Mutating a minibinder against an Fe2OG dioxygenase domain-containing protein

The target is an Fe2OG dioxygenase domain-containing protein from Oceanospirillaceae.

Target sequence: MTDSLLTKEQIQPPDYWLKNDFIAEHDAHAFFTQLLTQLPWRQDKIKMFGKEVEIPRLQVFMGDSGVEYTYSNLTLNTHPWHPTVLEIRNRIQALTGSTFNAALLNYYRNGQDSMGWHQDNEPELGDAPIIASVSLGASRPFMLRHLTDKQRKEQLILNNGSLLWMGPKLQAQWQHSLPKRPTSQSARINLTFRQVLTQKT

Starting binder: NEEEEEYYKELFAEFQYFVRNEAPEIAAWKGPKEKRFQRKLKKFRKQLTKLYKKKDYEAFEKVMDQFREAYKDYIWGGYDDD

The two are predicted to dock like this:
Amino acid sequence: MTDSLLTKEQIQPPDYWLKNDFIAEHDAHAFFTQLLTQLPWRQDKIKMFGKEVEIPRLQVFMGDSGVEYTYSNLTLNTHPWHPTVLEIRNRIQALTGSTFNAALLNYYRNGQDSMGWHQDNEPELGDAPIIASVSLGASRPFMLRHLTDKQRKEQLILNNGSLLWMGPKLQAQWQHSLPKRPTSQSARINLTFRQVLTQKT
Amino acid sequence: NEEEEEYYKELFAEFQYFVRNEAPEIAAWKGPKEKRFQRKLKKFRKQLTKLYKKKDYEAFEKVMDQFREAYKDYIWGGYDDD
């Protein structure tokens, strides 16, 4: 039941809004430190070509009671909301009108950590998902590419304290990734808010 | 034995799926490096196919390790070498 408060002029092609000054720098630093030290970060393993290998990042999933989420055949433990994450969610909801009942948090220890090309299109998100991504810590490039038109690519820079709101057309027609930056030694935390369907209507 | 044969059957099938379905997409984004990417993969495919058909699983595993290392950035979810 959530309508966006964003105007068509705010939303950029292919279907996103990037607000660089969403969280003030000193607050973003404080939030980064709190989340880095207080969350039960875990580096999950996946099986690829007969071997278990660690994913190139650490994760924590949190959400409302009863929310479950499966990612890459991993059922994530649903932690209770951390107060800092709730504060960030409340700011996003007030600014955008979008509502979220879950967040997947990713911790990139340095530029060797990454996330490969994918869409946020798991069935639990429904047909027209809206994803809100908040970045804390190191700046990282964020890449977009069209599923079928190989010449359509975009690069965004996700800075400390930025909000990236991603609309349904982006999730339907584009992939995104967070590529490695081998020379970067600084850490980044990303909070990716989503509305997980708990019951069909 | 049957357990070992089933394991390598599934492993080889996973490799063939990667070559047919995932590698072309990855290569299409490599730009000028596309030919080098595909040539290297073609060598692994030839080696692994031959070893699989001979049921030389010890040698197959060694070459598979080489493949895993050489292609680790791509099999871990998209690496973009702009």
């Amino acid at each position: 039941m959530t309508d966006s408060l964003l105007t068509k002029e705010q939303i950029q092609p292919p279907d996103y809004w990037l607000k660089n000054d969403f969280i003030a720098e000193h607050d973003a630093h404080a939030f980064f430190t709190q989340l880095l030290t207080q969350l039960p970060w875990r580096q999950d393993k996946i099986k690829m070509f007969g071997k278990e290998v660690e994913i190139p990042r650490l994760q924590v999933f949190m959400g409302d009671s009863g929310v479950e989420y499966t990612y890459s055949n991993l059922t994530l433990n649903t932690h209770p909301w951390h107060p800092t994450v709730l504060e960030i969610r409340n700011r996003i909801q007030a600014l955008t009108g979008s509502t979220f009942n879950a967040a997947l948090l990713n911790y990139y220890r340095n530029g060797q950590d990454s996330m490969g090309w994918h869409q946020d299109n798991e069935p639990e998100l429904g047909d027209a998902p809206i994803i809100a991504s908040v970045s804390l810590g190191a700046s990282r490039p964020f890449m977009l590419r069209h599923l079928t038109d190989k010449q359509r690519k975009e690069q965004l820079i996700l800075n400390n304290g930025s909000l990236l709101w991603m609309g349904p057309k982006l999730q339907a027609q584009w992939q995104h990734s967070l590529p490695k930056r081998p020379t970067s030694q600084s850490a980044r935390i990303n909070l990716t808010f989503r509305q997980v369907l708990t019951q069909k209507t | 034995n049957e357990e070992e044969e089933e394991y390598y059957k599934e492993l080889f099938a996973e490799f063939q799926y990667f070559v047919r379905n995932e590698a072309p997409e990855i290569a299409a984004w490599k730009g000028p490096k596309e030919k080098r990417f595909q040539r290297k993969l073609k060598k692994f495919r030839k080696q692994l196919t031959k070893l699989y058909k001979k049921k030389d699983y010890e040698a197959f595993e060694k070459v598979m390790d080489q493949f895993r290392e050489a292609y680790k950035d791509y099999i871990w979810g998209g690496y973009d070498d702009d």

Every structure and binding outcome here comes from computation, not from experiment.

Trial 1. Binder Asp65 goes to Val and Asp80 to Glu. Asp65, in helix 3, forms a salt bridge with target Lys51, while loop residue Asp80 grazes target Pro179. Against the target, the pair makes for a far worse predicted binder than the start. No reliable pose emerges. Valine cannot pair with a lysine's charge, which may contribute.

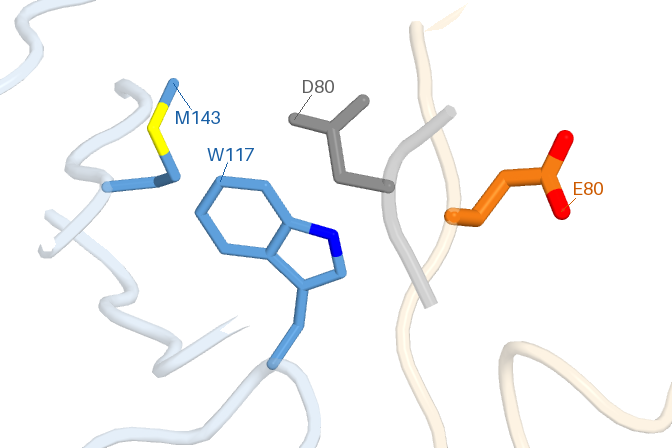
Asp80 to Glu near target Trp117 and Met143, with the old side chain gray, the new one orange and target residues blue. Each close-up shows one of several predicted models, with close polar atoms joined by dashes; the description keeps to bonds found in a majority of the models.

Trial 2. Binder Trp29 goes to Tyr, Gly78 to Pro and Tyr79 to Leu. Trp29, in helix 1, rests on target Arg145, Lys150 and Lys153; the two loop residues only brush target Met115, Gly116 and Trp117. The computed verdict is strongly beneficial, and this becomes the running best. In a shifted pose, Tyr29 hydrogen-bonds to the backbone of target His146 and Leu147, Pro78 meets target Pro182, and Leu79 covers target Met143 and Pro179. Binder Tyr71 and Lys72 also reach target Met48. Better nonpolar packing plausibly helps, though no single mutation can be credited.

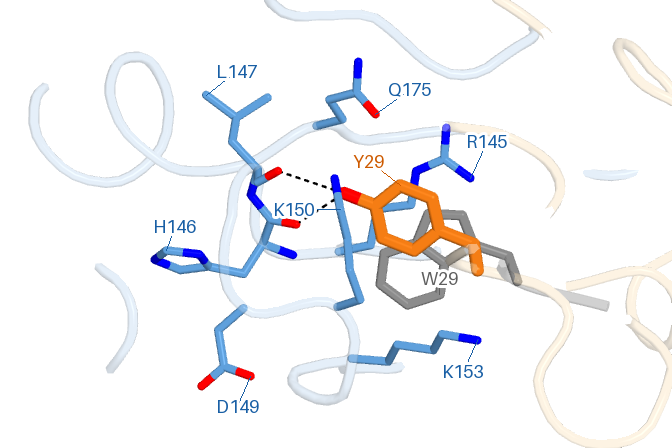
Trp29 to Tyr among target Arg145, His146, Leu147, Lys150 and Lys153.

Trial 3. Binder Leu11 goes to Met, Phe67 to Leu and Trp76 to Phe. The first two contact target Phe49; Trp76, in helix 3, spans target Ile46, Met48, Val53 and Pro56. Predicted affinity stands about level with that of the running best, which is kept. Met11 hardly reaches target Phe49, Leu67 holds it, and Phe76 sits on target Pro56 and Gly116. Retaining hydrophobic character may make these swaps tolerable.

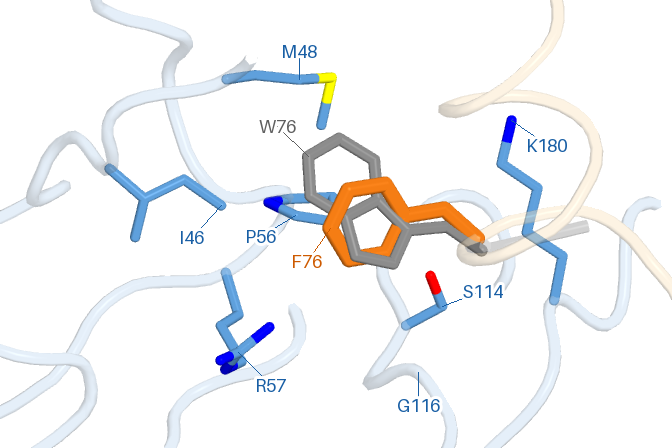
Trp76 to Phe near target Ile46, Met48, Pro56 and Gly116.

Trial 4. Binder Glu14 goes to Tyr, Phe67 to Ser and Arg68 to Lys. All three lie against target Phe49, with Glu14 and Arg68 hydrogen-bonding to its backbone. The set makes for a much worse modelled binder. The new residues still touch target Phe49, but both hydrogen bonds disappear and binder Leu11 loses contact. Losing these bonds and burying the ring less well probably both matter.

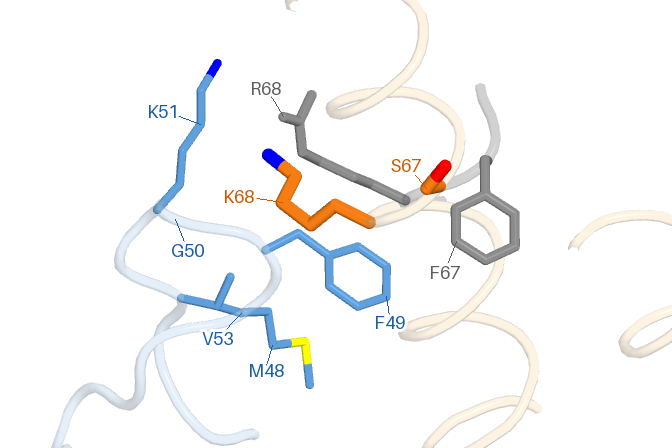
Arg68 to Lys and Phe67 to Ser beside target Met48, Phe49 and Lys51.

Trial 5. Binder Ala28 goes to Met and Arg68 to Lys. Ala28, in helix 1, touches target Lys150; Arg68 bonds to the backbone of target Phe49. The variant scores as strongly detrimental in the model, with no dependable pose. Methionine may crowd its site, and lysine keeps arginine's charge without its branched array of hydrogen-bond donors.

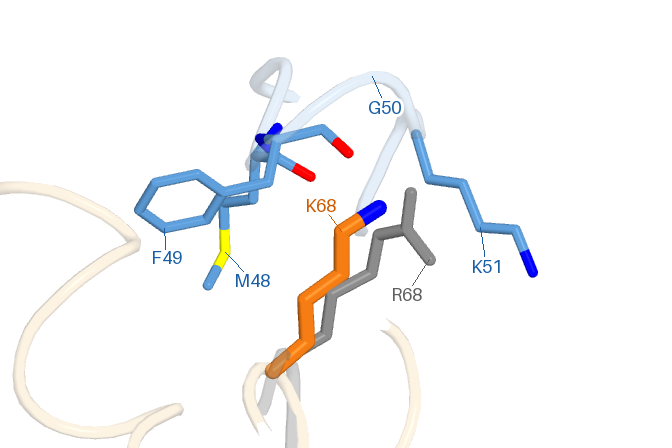
Arg68 to Lys near target Phe49 and Lys51, with the variant laid onto the earlier pose.

Trial 6. Binder Gln16 goes to Met and Arg20 to Glu. Neither of these helix 1 residues contacts the target consistently. Computed affinity falls far below that of the running best. The replacements make no lasting contact either, yet the pose moves and binder Ala28 and Tyr29 lose contacts. Direct interactions do not explain this; an effect on helix stability or overall charge is possible.

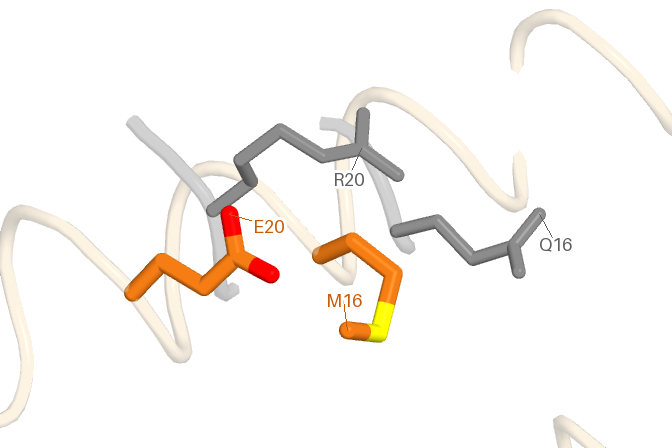
Gln16 to Met and Arg20 to Glu, with no target residue close enough to draw.

Trial 7. In binder helix 3, Arg68 goes to Gly, Lys72 to Glu and Trp76 to Asn. Together the old residues cover the target patch of Ile46, Met48, Phe49 and Val53. The result is a worse predicted binder. Gly68 makes almost no contact, Glu72 pairs with target Lys180, and Asn76 hydrogen-bonds to target Ser114 and Gly116. These polar gains apparently fall short of repaying the lost packing.

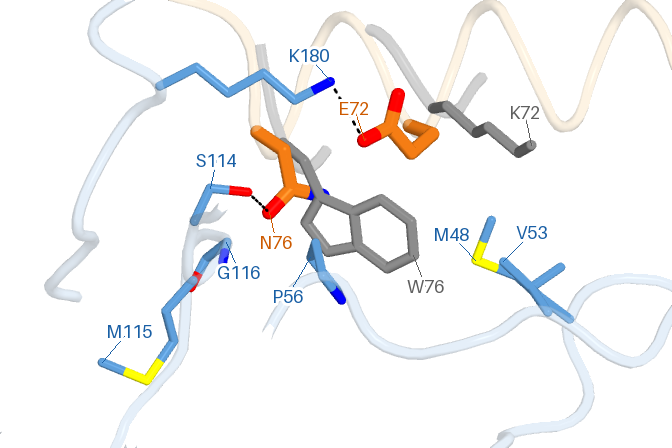
Trp76 to Asn and Lys72 to Glu near target Met48, Ser114, Gly116 and Lys180.

Trial 8. Binder Glu25 goes to Phe, Asp65 to Glu and Arg68 to Lys. Glu25, in helix 1, pairs with target Lys150, Asp65 with target Lys51, and Arg68 bonds to the backbone of target Phe49. The modelled verdict is heavily detrimental, and the binder cannot be placed confidently. Phenylalanine rules out one salt bridge, while the charge-preserving swaps may disturb the geometry around target Lys51.

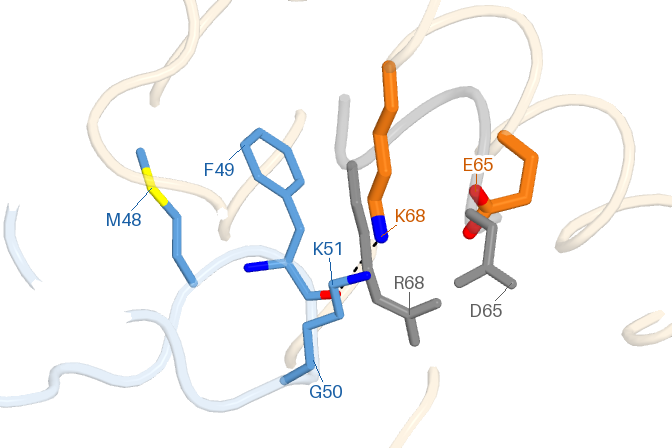
Arg68 to Lys and Asp65 to Glu beside target Phe49, Gly50 and Lys51.

Trial 9. Binder Ala28 goes to Gly and Thr49 to Lys. Ala28 touches target Lys150; Thr49, in helix 2, has no stable target contact. Predicted affinity stands above that of the running best, so both mutations carry forward. Gly28 only skims target Lys150, and binder Lys49 makes no steady contact. Elsewhere, binder Glu34 gains a salt bridge and Tyr74 a hydrogen bond with target Arg145, although Glu14 and Tyr29 each lose a bond to target backbone. The benefit seems indirect and cannot be assigned to either mutation.

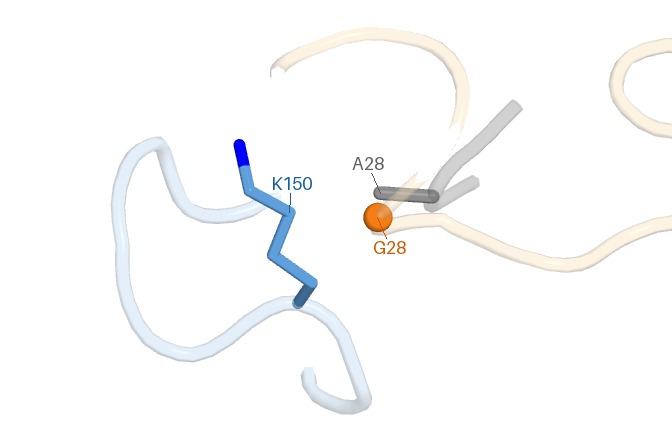
Ala28 to Gly beside target Lys150.

Trial 10. Binder Leu11 goes to Arg, Tyr29 to Phe and Asp65 to Tyr. Leu11 lies on target Phe49, Tyr29 bonds to the backbone of target His146, and Asp65 pairs with target Lys51. These make for a far worse predicted binder, without a trustworthy pose. A charge beside the target's aromatic ring, the missing hydroxyl and the removed acid are all possible causes.

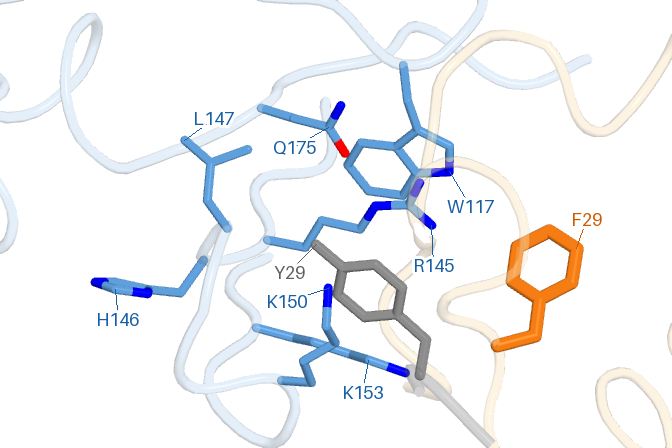
Tyr29 to Phe near target Arg145, His146 and Lys150, with the variant laid onto the earlier pose.

Trial 11. In binder helix 1, Glu14 goes to Arg, Phe18 to Arg and Glu25 to Asn. The first two flank target Phe49, and Glu25 holds target Lys150. The computed verdict is strongly detrimental. Both arginines still touch target Phe49, but the pose shifts, Asn25 scarcely reaches target Lys150, and binder Glu34 and Tyr74 release target Arg145. Added positive charge probably suits this lysine-rich surface poorly.

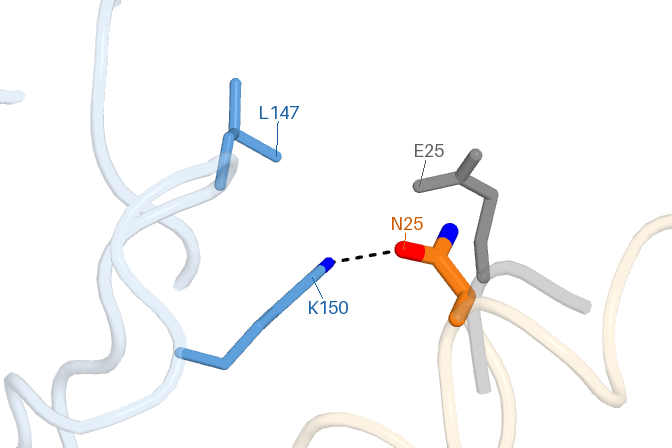
Glu25 to Asn near target Leu147 and Lys150.

Trial 12. Binder Gly28 goes to Leu, Met64 to Trp and Tyr71 to Val. Gly28 grazes target Lys150; in helix 3, Met64 grazes target Phe49 and Tyr71 covers target Met48 and Phe49. Modelled affinity lands far below that of the running best. Leu28 meets target Trp117 and Trp64 meets target Phe49, but Val71 misses target Met48, and binder Tyr7, Leu11 and Glu25 lose interactions. Redistributing bulk may unseat helix 1.

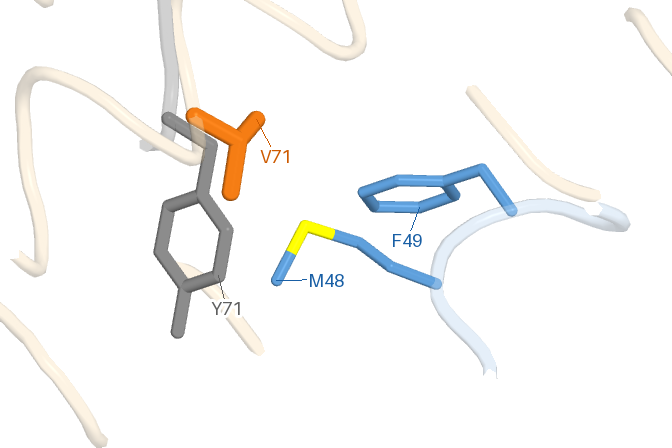
Tyr71 to Val beside target Met48 and Phe49.

Trial 13. Binder Tyr29 goes to Trp, Trp76 to Val and Gly77 to Phe. Tyr29 rests on target Arg145 and Lys150, Trp76 covers the patch around target Ile46, and loop residue Gly77 brushes target Pro179 and Lys180. The combination makes for a much worse predicted binder. Trp29 keeps the local packing, but in a shifted pose Val76 moves to target His118 and Phe77 takes over target Ile46, Ile55 and Pro56. Moving the aromatic group along by one position likely misaligns its neighbors.

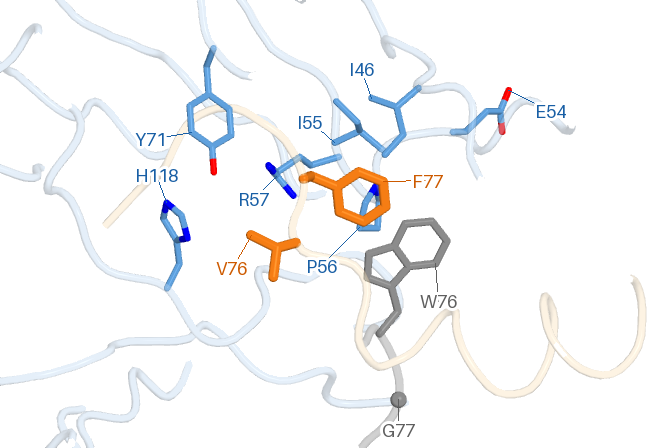
Trp76 to Val and Gly77 to Phe near target Ile46, Ile55, Pro56 and His118, with the old binder laid onto the new pose.

Trial 14. Binder Phe18 goes to Ser, Tyr29 to Glu and Tyr71 to Arg. Phe18 and Tyr71 contact target Phe49, and Tyr29 lies on target Arg145 and Lys150. The variant scores as detrimental in the model. Ser18 and Arg71 still touch target Phe49, and Glu29 forms salt bridges with target Arg145 and Lys153, while binder Glu34 and Tyr74 let go of target Arg145. The new ion pairs seem insufficient to offset the lost aromatic rings.

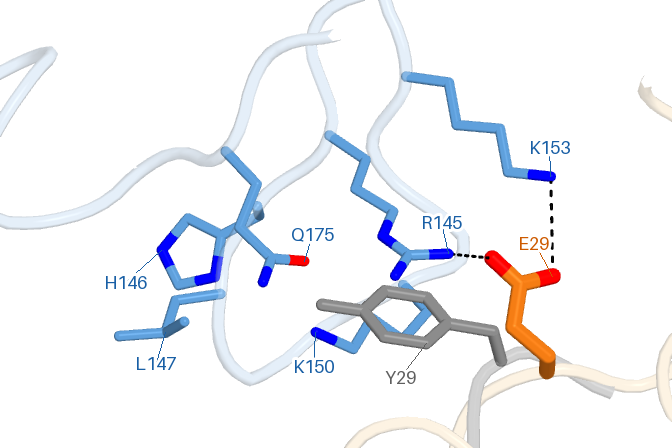
Tyr29 to Glu near target Arg145, Lys150 and Lys153.

Trial 15. Binder Gly28 goes to Ala, Tyr29 to Trp and Pro78 to Lys. Gly28 and Tyr29 sit by target Lys150, and Pro78 contacts target Lys180 and Pro182. Predicted affinity is roughly level with that of the running best, which stays. Ala28 touches target Lys150, Trp29 lies on target Arg145, His146 and Lys150, and Lys78 keeps proline's partners. Similar packing may explain the tolerance, despite binder Glu25 losing its salt bridge.

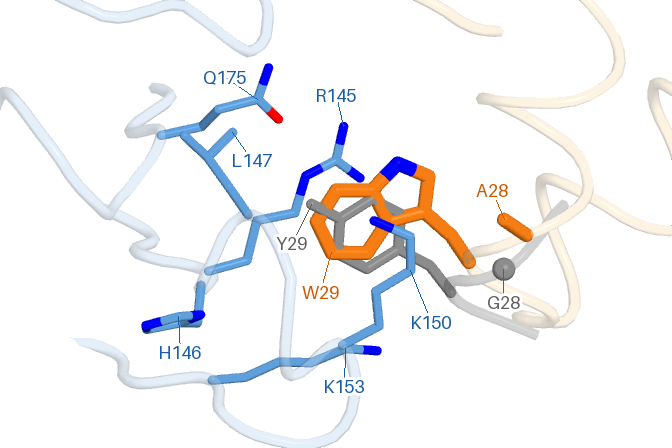
Tyr29 to Trp and Gly28 to Ala near target Arg145, His146 and Lys150.

Trial 16. Binder Tyr71 goes to Leu and Pro78 to Gly. Tyr71 covers target Met48 and Phe49; Pro78 meets target Lys180 and Pro182. The pair makes for an essentially unchanged predicted binder and is not kept. Leu71 retains both partners, while Gly78 makes only faint contact. Leucine appears long and nonpolar enough for this site, and proline looks dispensable.

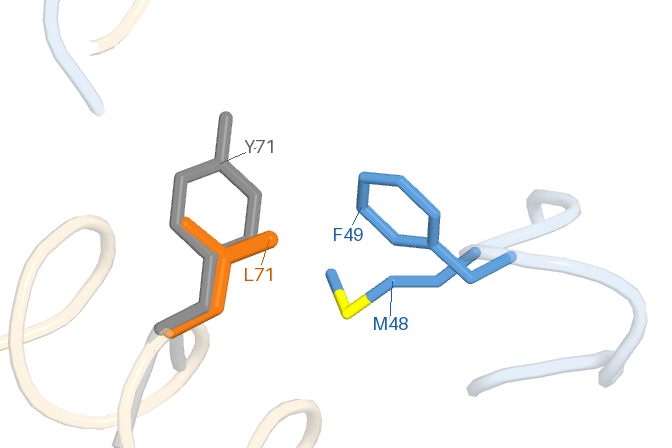
Tyr71 to Leu beside target Met48 and Phe49.

Trial 17. Binder Phe18 goes to Trp, Trp76 to Ser and Leu79 to Val. Phe18 touches target Phe49, Trp76 spans the patch from target Ile46 to Pro56, and Leu79 covers target Met143 and Pro179. The computed verdict is strongly detrimental. The pose shifts: Trp18 stays on target Phe49, Ser76 bonds to target Ser114 but keeps only target Pro56 from the patch, and Val79 slides to target Lys180 and Pro182. Shrinking these two hydrophobic anchors is a likely cost.

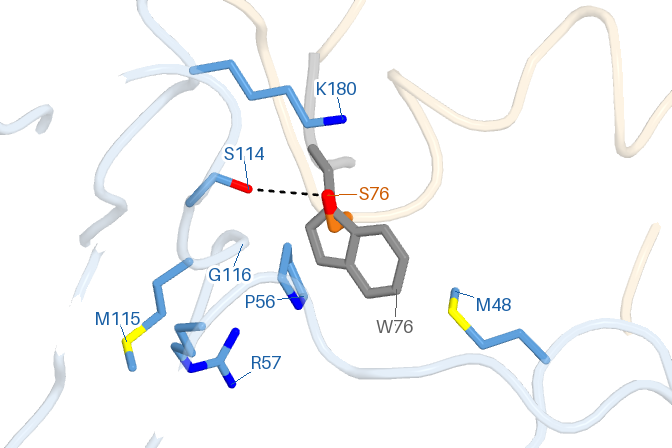
Trp76 to Ser near target Met48, Pro56, Ser114 and Gly116.

Trial 18. Binder Gly28 goes to Asn and Trp76 to Gln. Gly28 skims target Lys150, and Trp76 covers target Ile46, Met48, Val53, Ile55 and Pro56. Expected affinity stands far below that of the running best, and no credible pose results. Glutamine is probably a poor match for that nonpolar surface, and asparagine may crowd position 28.

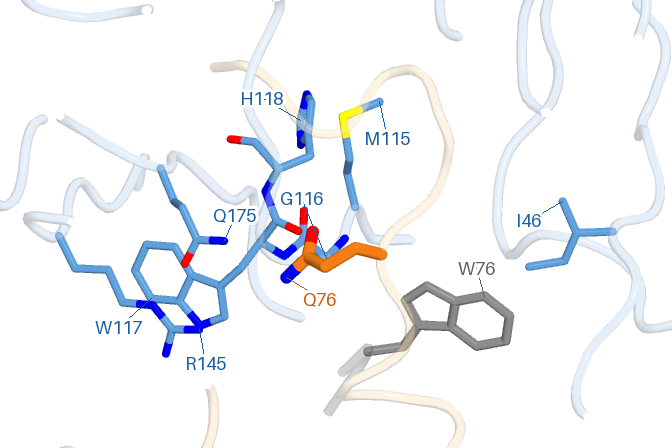
Trp76 to Gln near target Ile46, Met115 and Trp117, with the variant laid onto the earlier pose.

The best design overall comes from trial 9 and carries Ala28 to Gly, Trp29 to Tyr, Thr49 to Lys, Gly78 to Pro and Tyr79 to Leu. Its modelled interface is confident, and it is predicted to bind far better than the start.

Final binder: NEEEEEYYKELFAEFQYFVRNEAPEIAGYKGPKEKRFQRKLKKFRKQLKKLYKKKDYEAFEKVMDQFREAYKDYIWGPLDDD

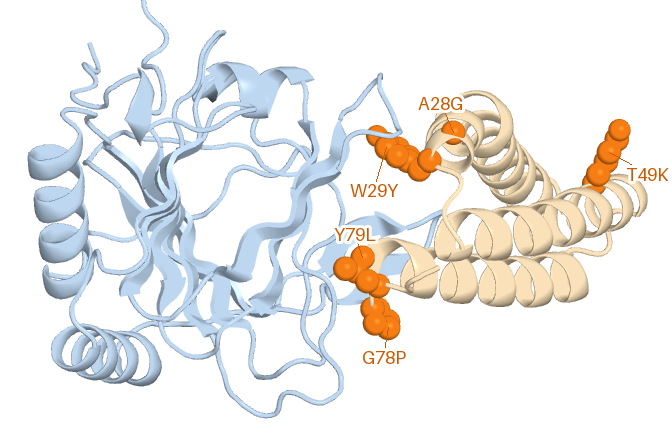
The final complex, with the target pale blue, the binder pale orange and side chains that differ from the start as orange spheres.

The predictions favor a binder that encloses target Met48 and Phe49, although every inference here rests on combined mutations. Binder positions 11, 18, 67 and 71 suit sizable hydrophobic side chains, with leucine tolerated at 67 and 71. Position 76 favors an aromatic ring, Trp or Phe, toward target Pro56 and its nonpolar neighbors. Arg68 bonds to the target backbone here and Asp65 pairs with target Lys51; every variant replacing either fares worse.

Around target Arg145 and Lys150, the predictions favor Tyr or Trp at binder position 29 and Gly or Ala at 28, supported by Glu25, Glu34 and Tyr74. Binder Leu79 covers target Met143 and Pro179, while position 78 is permissive. The models disfavor anything larger than alanine at 28, small or polar residues at 76, added positive charge along the contact face of helix 1, and trading hydrophobic packing for polar contacts. Even positions away from the interface, such as binder 16 and 20, are not necessarily free to change.